Biochemist: How does a binder grip a surface where acidic side chains lie among exposed greasy ones? This site on a DUF892 family protein from an Actinomycetes bacterium has carboxylates alongside proline, leucine and tryptophan.

The target is MHLAHYLTLLQTAERDLASALRAVAEAHHEEPAVQDTARLTAGWADEHAERLQAFVDRYAPLAPDAPEELHVDLFRGPRTGGLAYLRDLHDLVLQATTCDVSWTLVGQAAKGARDEELTAAVRACDGETGRTLAWLTTLLKTSATQALVVA

The starting minibinder is MEELLKLVEKLGVLDEDDYGSFMIFASYMSAILAIAAGRGSEERLRYWREYLKRNKPTILRKAEKFLRLFEDKSEEVAEAIRRIIEEIKKV

Computed backbone of the complex, before any changes:
């Protein structure tokens, strides 16, 4: 079942999102709008990755040979320069989006596999991922005029 | 902060766009309360104080918007927002 590979992909993406949220908050310590919410949402992403471990283990014996590389490198650390804050938020939106899409796909697969525990985990984690994406998208929008027009 | 966000979500007052805006406001609330309590390095609190002074009118507009949305729905949320309005005036 290729679901085994997608569970690992999603777990890695959640860990990467948590790391990036914390890195962006630290790099932009003068921006209070990102501070505690980035730490909270990074905590959610860590909890999601932890919660996935049981399902990664469950499906690992069913994994075929990997069909191709599924990994995409969406964040290479905080940026510098005049657009650093906006571009860091942009990178975070892309990371949160890939998590949200992956939860949707895992959710469909969980229903098809009749895995009620995984379906429940998806419902719990997808909601928080959606809230993270909504927050980052709104923060990106409110930062755009200052970064692209005024600065 | 997490308990406030769970309560706000449960009340069902905010659409998705307003929930994203409220999460930003919650970060401002957390920063304002940290300044009032002296929680953080002296340098970080100085940066946040300066930021909040510059952005006070915008933060107050957001606070007043959310206060009106919640004042007839939850006294707990409304009281939290009123406290923030009082605290930011001191910044």

Structural biologist: It has to cover the nonpolar patches while leaving charges with partners or water. All structures and outcomes here are computed, not measured. Each step mutates the parent, meaning the best binder so far.

Biochemist: Would S27D with W48Y compromise the hold on the target?

Structural biologist: Yes, the predicted hold weakens. In binder helix 2, S27 hydrogen-bonds to target A33 and T37. Aspartate still bonds to T37 but brings negative charge near target D36. In helix 3, Y48 keeps only target P32, losing tryptophan's contacts with H29, E30 and Q35. Either mutation could be responsible.

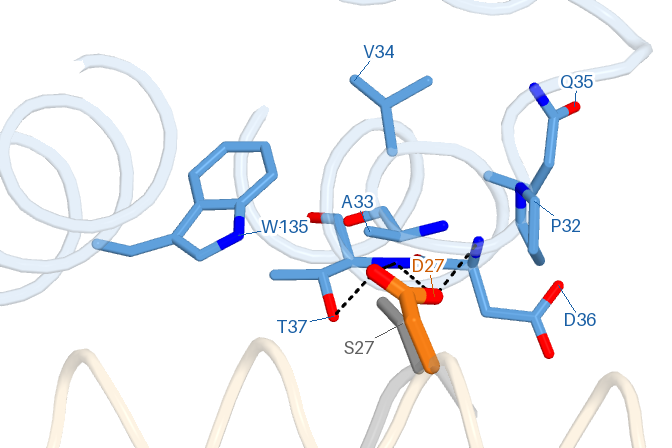
S27D near target A33, D36 and T37, with the old side chain gray, the new one orange and target residues blue. Each close-up shows one of several predicted models, with close polar atoms joined by dashes; only those that persist from model to model count as bonds in the text.

Biochemist: Should Y19W with A37E be considered a gain-of-binding variant?

Structural biologist: Yes, it gains predicted binding and becomes the parent. Both sit in helix 2. W19 lies against target R131 as tyrosine did, perhaps offering arginine a broader aromatic face. Binder position 37 makes no lasting contact either way. Binder L5 also picks up target L40 and W44.

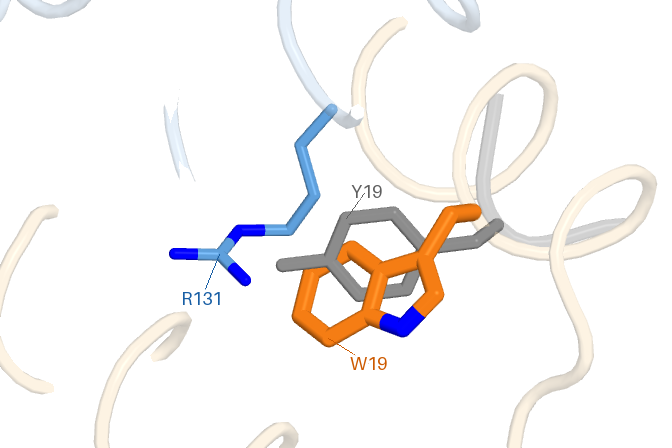
Y19W beside target R131.

Biochemist: Is E2Y with S30K likely to be harmful?

Structural biologist: Yes, likely very harmful. Y2, in helix 1, touches target L40 as glutamate did. K30, in helix 2, swaps serine's hydrogen bond to target D36 for a salt bridge. That sounds favorable, so the contacts don't explain the loss.

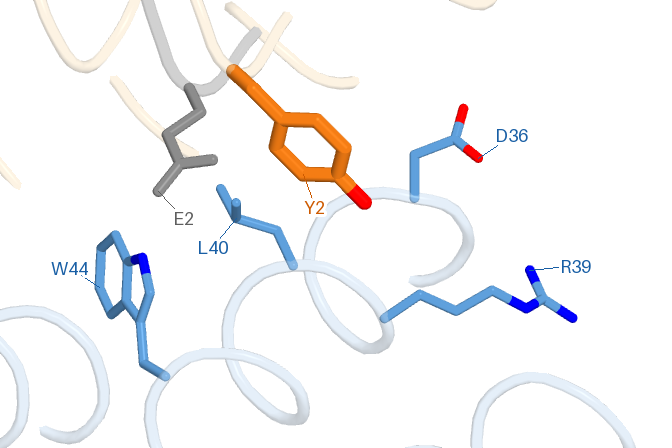
E2Y near target L40 and W44.

Biochemist: What do L5E and Y47R do to the interaction?

Structural biologist: Nothing notable in the prediction, so the parent stays. E5 keeps leucine's contacts with target L40 and W44 and adds a salt bridge to R131. R47, in helix 3, trades packing against target E30 for a hydrogen bond to H29. Gains and costs may cancel.

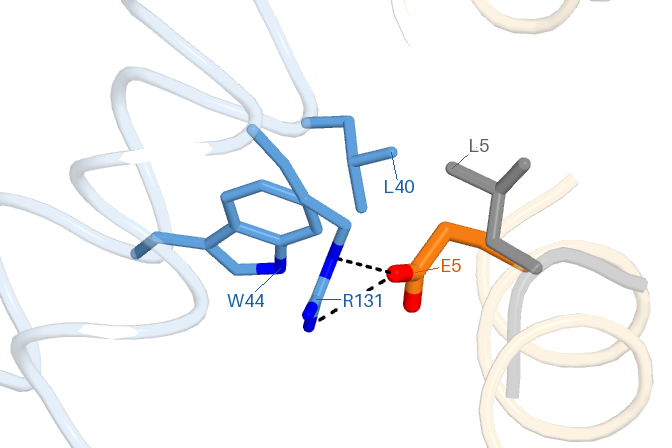
L5E with target L40, W44 and R131.

Biochemist: With E9D and M23A, is binding tightened or loosened?

Structural biologist: Loosened, by the look of the model. D9, in helix 1, preserves the salt bridge to target R131. In helix 2, M23 reaches target T37, W44, R131 and W135, whereas alanine touches only W135. Losing that long, flexible, nonpolar filler seems the likelier cause.

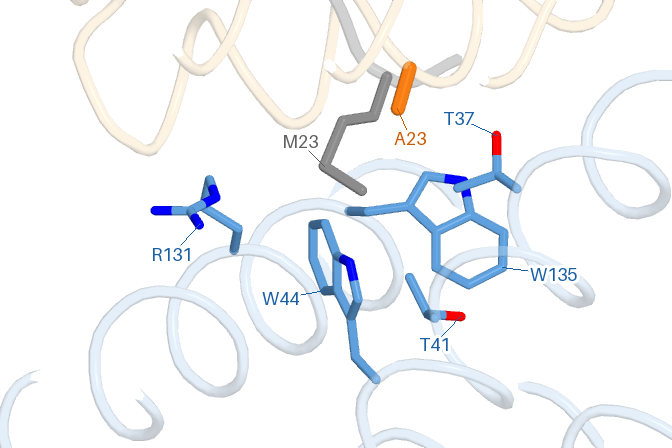
M23A facing target T37, W44, R131 and W135.

Biochemist: Does the M1V, W48H variant hold on as well as the parent?

Structural biologist: No, it is expected to hold less well. The binder's terminal methionine rests on target D36, T37 and L40, while valine finds no stable contact. H48 keeps the backbone hydrogen bond to target H29 but loses Q35. Both shrink the contact surface, so I can't separate them.

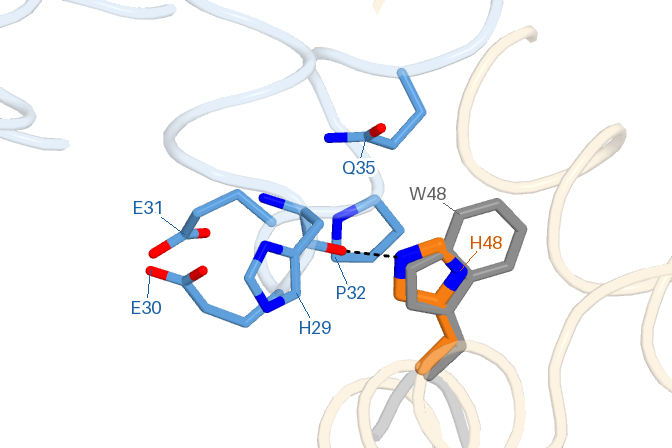
W48H near target H29, E30, P32 and Q35.

Biochemist: Would S27D paired with A36L compromise the hold?

Structural biologist: Yes, probably. Binder position 36 stays off the interface as alanine or leucine. D27 again bonds to target T37 while approaching the D36 carboxylate. Seeing this with a different companion mutation strengthens the case for charge repulsion.

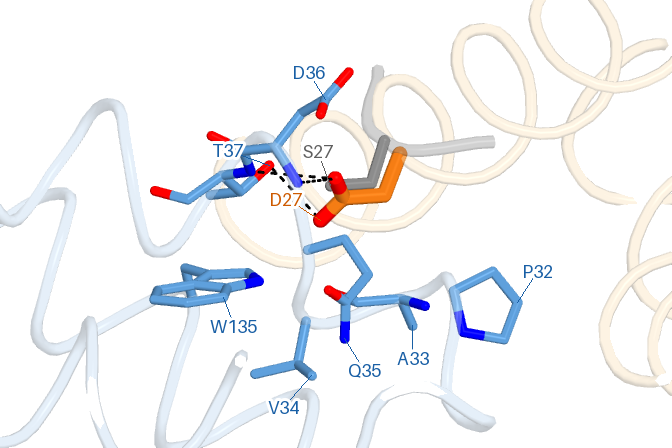
S27D beside target D36 and T37.

Biochemist: Is E2D with R44L a gain-of-binding variant?

Structural biologist: No, predicted binding is about unchanged, and neither is kept. D2 stays against target L40 and adds a hydrogen bond to target W44. In binder helix 3, R44 has no consistent partner, while leucine meets target H29. Together these additions make no evident difference.

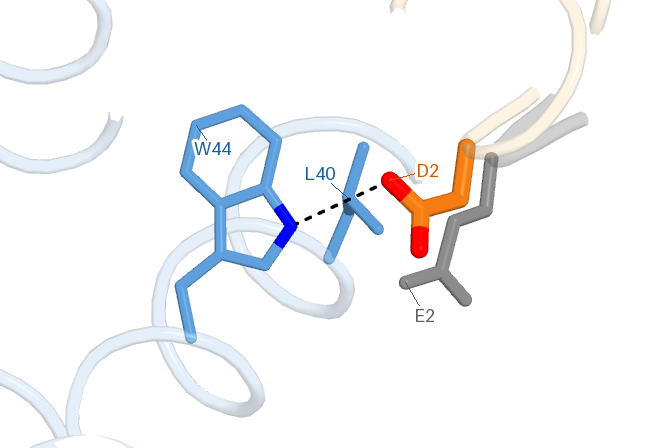
D2, from E2D, with target L40 and W44.

Biochemist: Are E9K and R44D likely to hurt binding?

Structural biologist: Yes, the predicted loss is large. Binder E9 pairs with target R131. Lysine pairs with target E128 instead, but puts positive charge beside R131, a plausible penalty. Binder D44 only grazes target H29, and binder M1 loses its contacts.

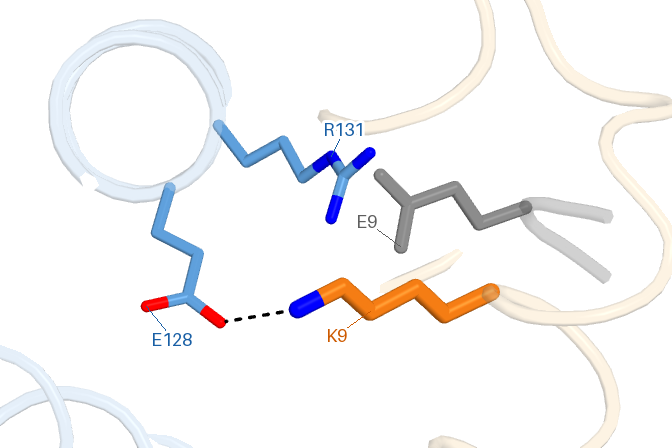
E9K with target E128 and R131.

Biochemist: What do M23Y and W48F do to the interaction?

Structural biologist: They are predicted to loosen it greatly. No reliable pose emerges, so I can't describe new contacts. A rigid ring may not fit where methionine lies against target W44 and W135, and phenylalanine cannot donate tryptophan's hydrogen bond to target H29, but both explanations are guesses.

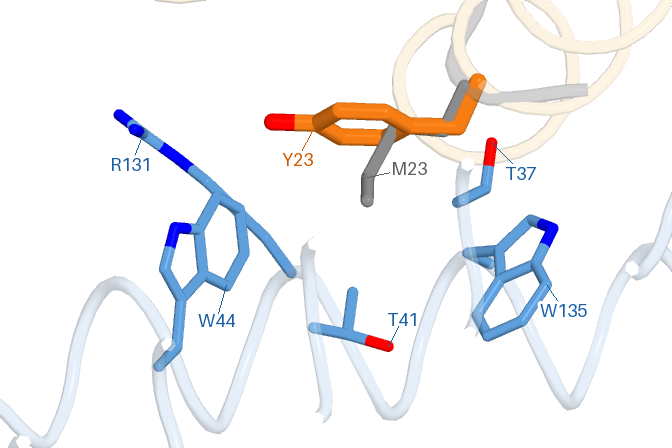
M23Y with target T37, W44, R131 and W135.

Biochemist: With S27G and W48D, is binding tightened or loosened?

Structural biologist: Greatly tightened, according to the model, and this becomes the parent. G27 gives up serine's hydrogen bonds and only brushes target A33 and T37. D48 retains just P32 of tryptophan's target partners. Meanwhile, binder Y47 gains a hydrogen bond to the target E30 backbone, and Y51 one to E31. Removing bulk may let the helices settle differently, though neither mutation can be credited alone.

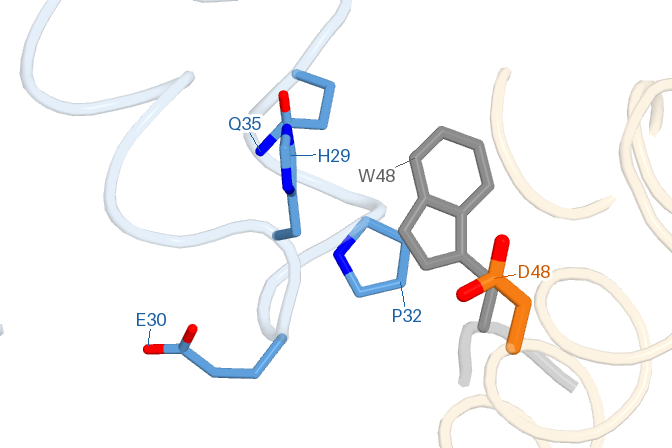
W48D near target H29, E30, P32 and Q35.

Biochemist: Does the W19K, Y51W variant hold on as well?

Structural biologist: No, far less well in the prediction. K19 loses the ring's packing against target R131 and merely skims A134. W51 still covers target P32 and A33 but loses E31, probably for want of tyrosine's hydroxyl. A new salt bridge from binder D17 to target K141 doesn't compensate.

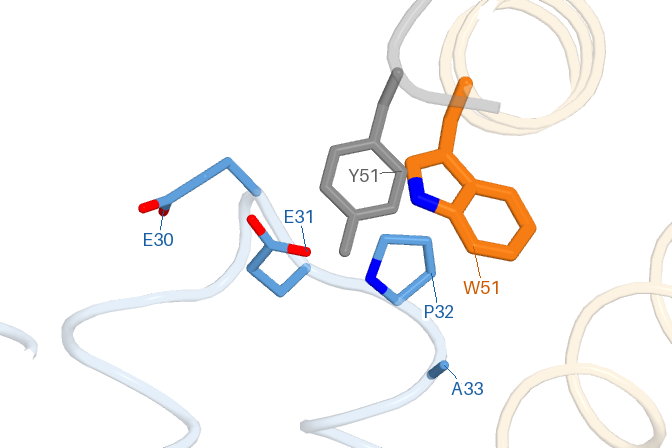
Y51W with target E31, P32 and A33.

Biochemist: Would G27D with S30A compromise the hold?

Structural biologist: Yes, probably severely. D27 hydrogen-bonds to target T37 but again sits near D36, while binder A30 lacks the hydroxyl that bonded to D36. That carboxylate thus loses a partner and gains a like-charged neighbor. Binder Y51 also loses its bond to target E31.

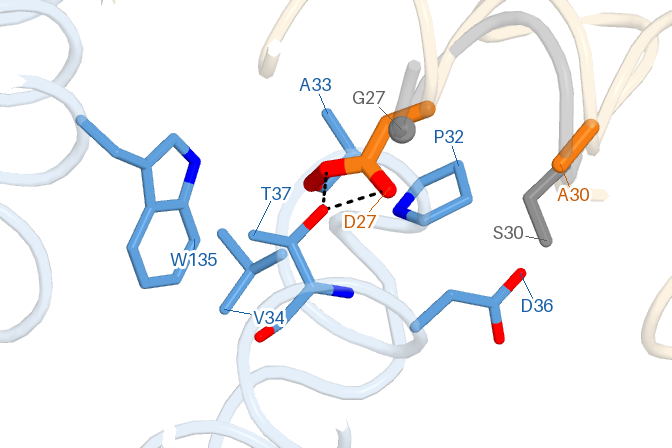
G27D and S30A near target A33, D36 and T37.

Biochemist: Should E2D with A31V be considered a gain of binding?

Structural biologist: Yes, a predicted gain, and both are carried forward. V31, in helix 2, extends alanine's contact with target P32 to A33, as suits a larger nonpolar group. D2 again bonds to target W44, despite lying near target E47 and E128. The binder G27 backbone now bonds to target T37, while binder M1 lets go. E2D was neutral alongside R44L, which hints at valine's contribution without isolating it.

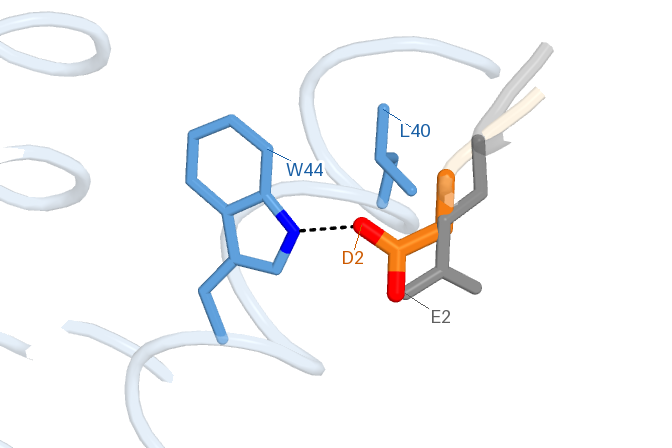
E2D beside target L40 and W44.

Biochemist: Is G20H with I24V likely to be harmful?

Structural biologist: Yes, likely very harmful, and the binder adopts a different pose. In helix 2, G20 lightly touches target A134, W135 and T138, while H20 grazes G130 and A134. V24 loses isoleucine's packing against target T138 and L139. Histidine may need too much room, or valine may reach too little.

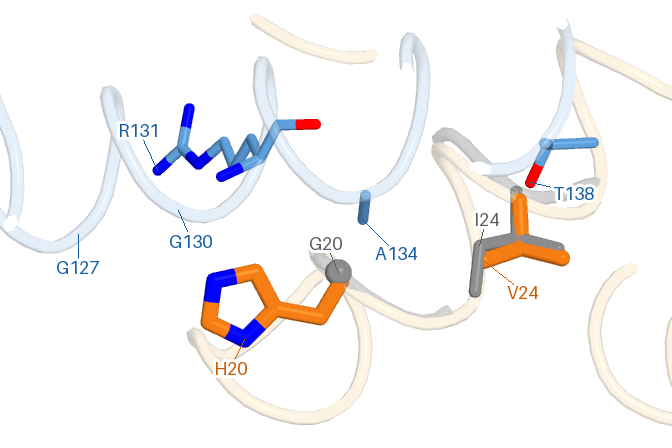
G20H and I24V near target G130, A134 and T138, with the old binder laid onto the new pose.

Biochemist: What do E16K and Y28S do to the interaction?

Structural biologist: They loosen it sharply in the prediction. Binder position 16 scarcely meets target A134 with either charge. S28 gives up most of tyrosine's contact with target A33, and binder G27 loses its bond to T37. The missing ring is the more visible cause, though the charge reversal could also matter.

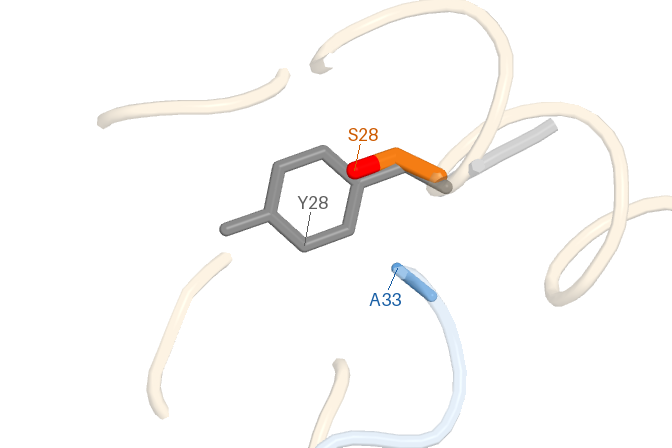
Y28S beside target A33.

Biochemist: Which design comes out best overall?

Structural biologist: The one carrying E2D, Y19W, S27G, A31V, A37E and W48D. It is predicted to bind far better than the start, with a confidently modelled interface.

Its sequence is MDELLKLVEKLGVLDEDDWGSFMIFAGYMSVILAIAEGRGSEERLRYDREYLKRNKPTILRKAEKFLRLFEDKSEEVAEAIRRIIEEIKKV

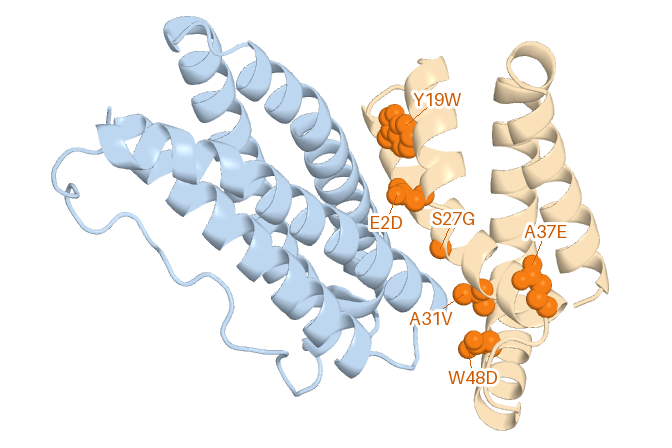
The final complex, with the target pale blue, the binder pale orange and side chains that differ from the start as orange spheres.

Biochemist: So what does this target want from a binder?

Structural biologist: The predictions favor nonpolar cover from binder helix 2: flexible M23 against target W44 and W135, I24 against T138 and L139, and Y28 and V31 over the target's P32 and A33 patch. Target R131 suits an acid at binder position 9 and an aromatic ring at 19. Hydroxyls serve the target's acids, with binder S30 bonding to D36, Y51 to E31 and Y47 to the E30 backbone. Glycine at binder position 27 together with aspartate at 48 is favored over the original bulkier pair.

They disfavor aspartate at binder position 27, lysine at 9 or 19, a bulky residue at 20, and trimming 23, 24 or 28. Since the mutations come in pairs, each individual preference remains an inference, and an added salt bridge or hydrogen bond is no guarantee of better predicted binding.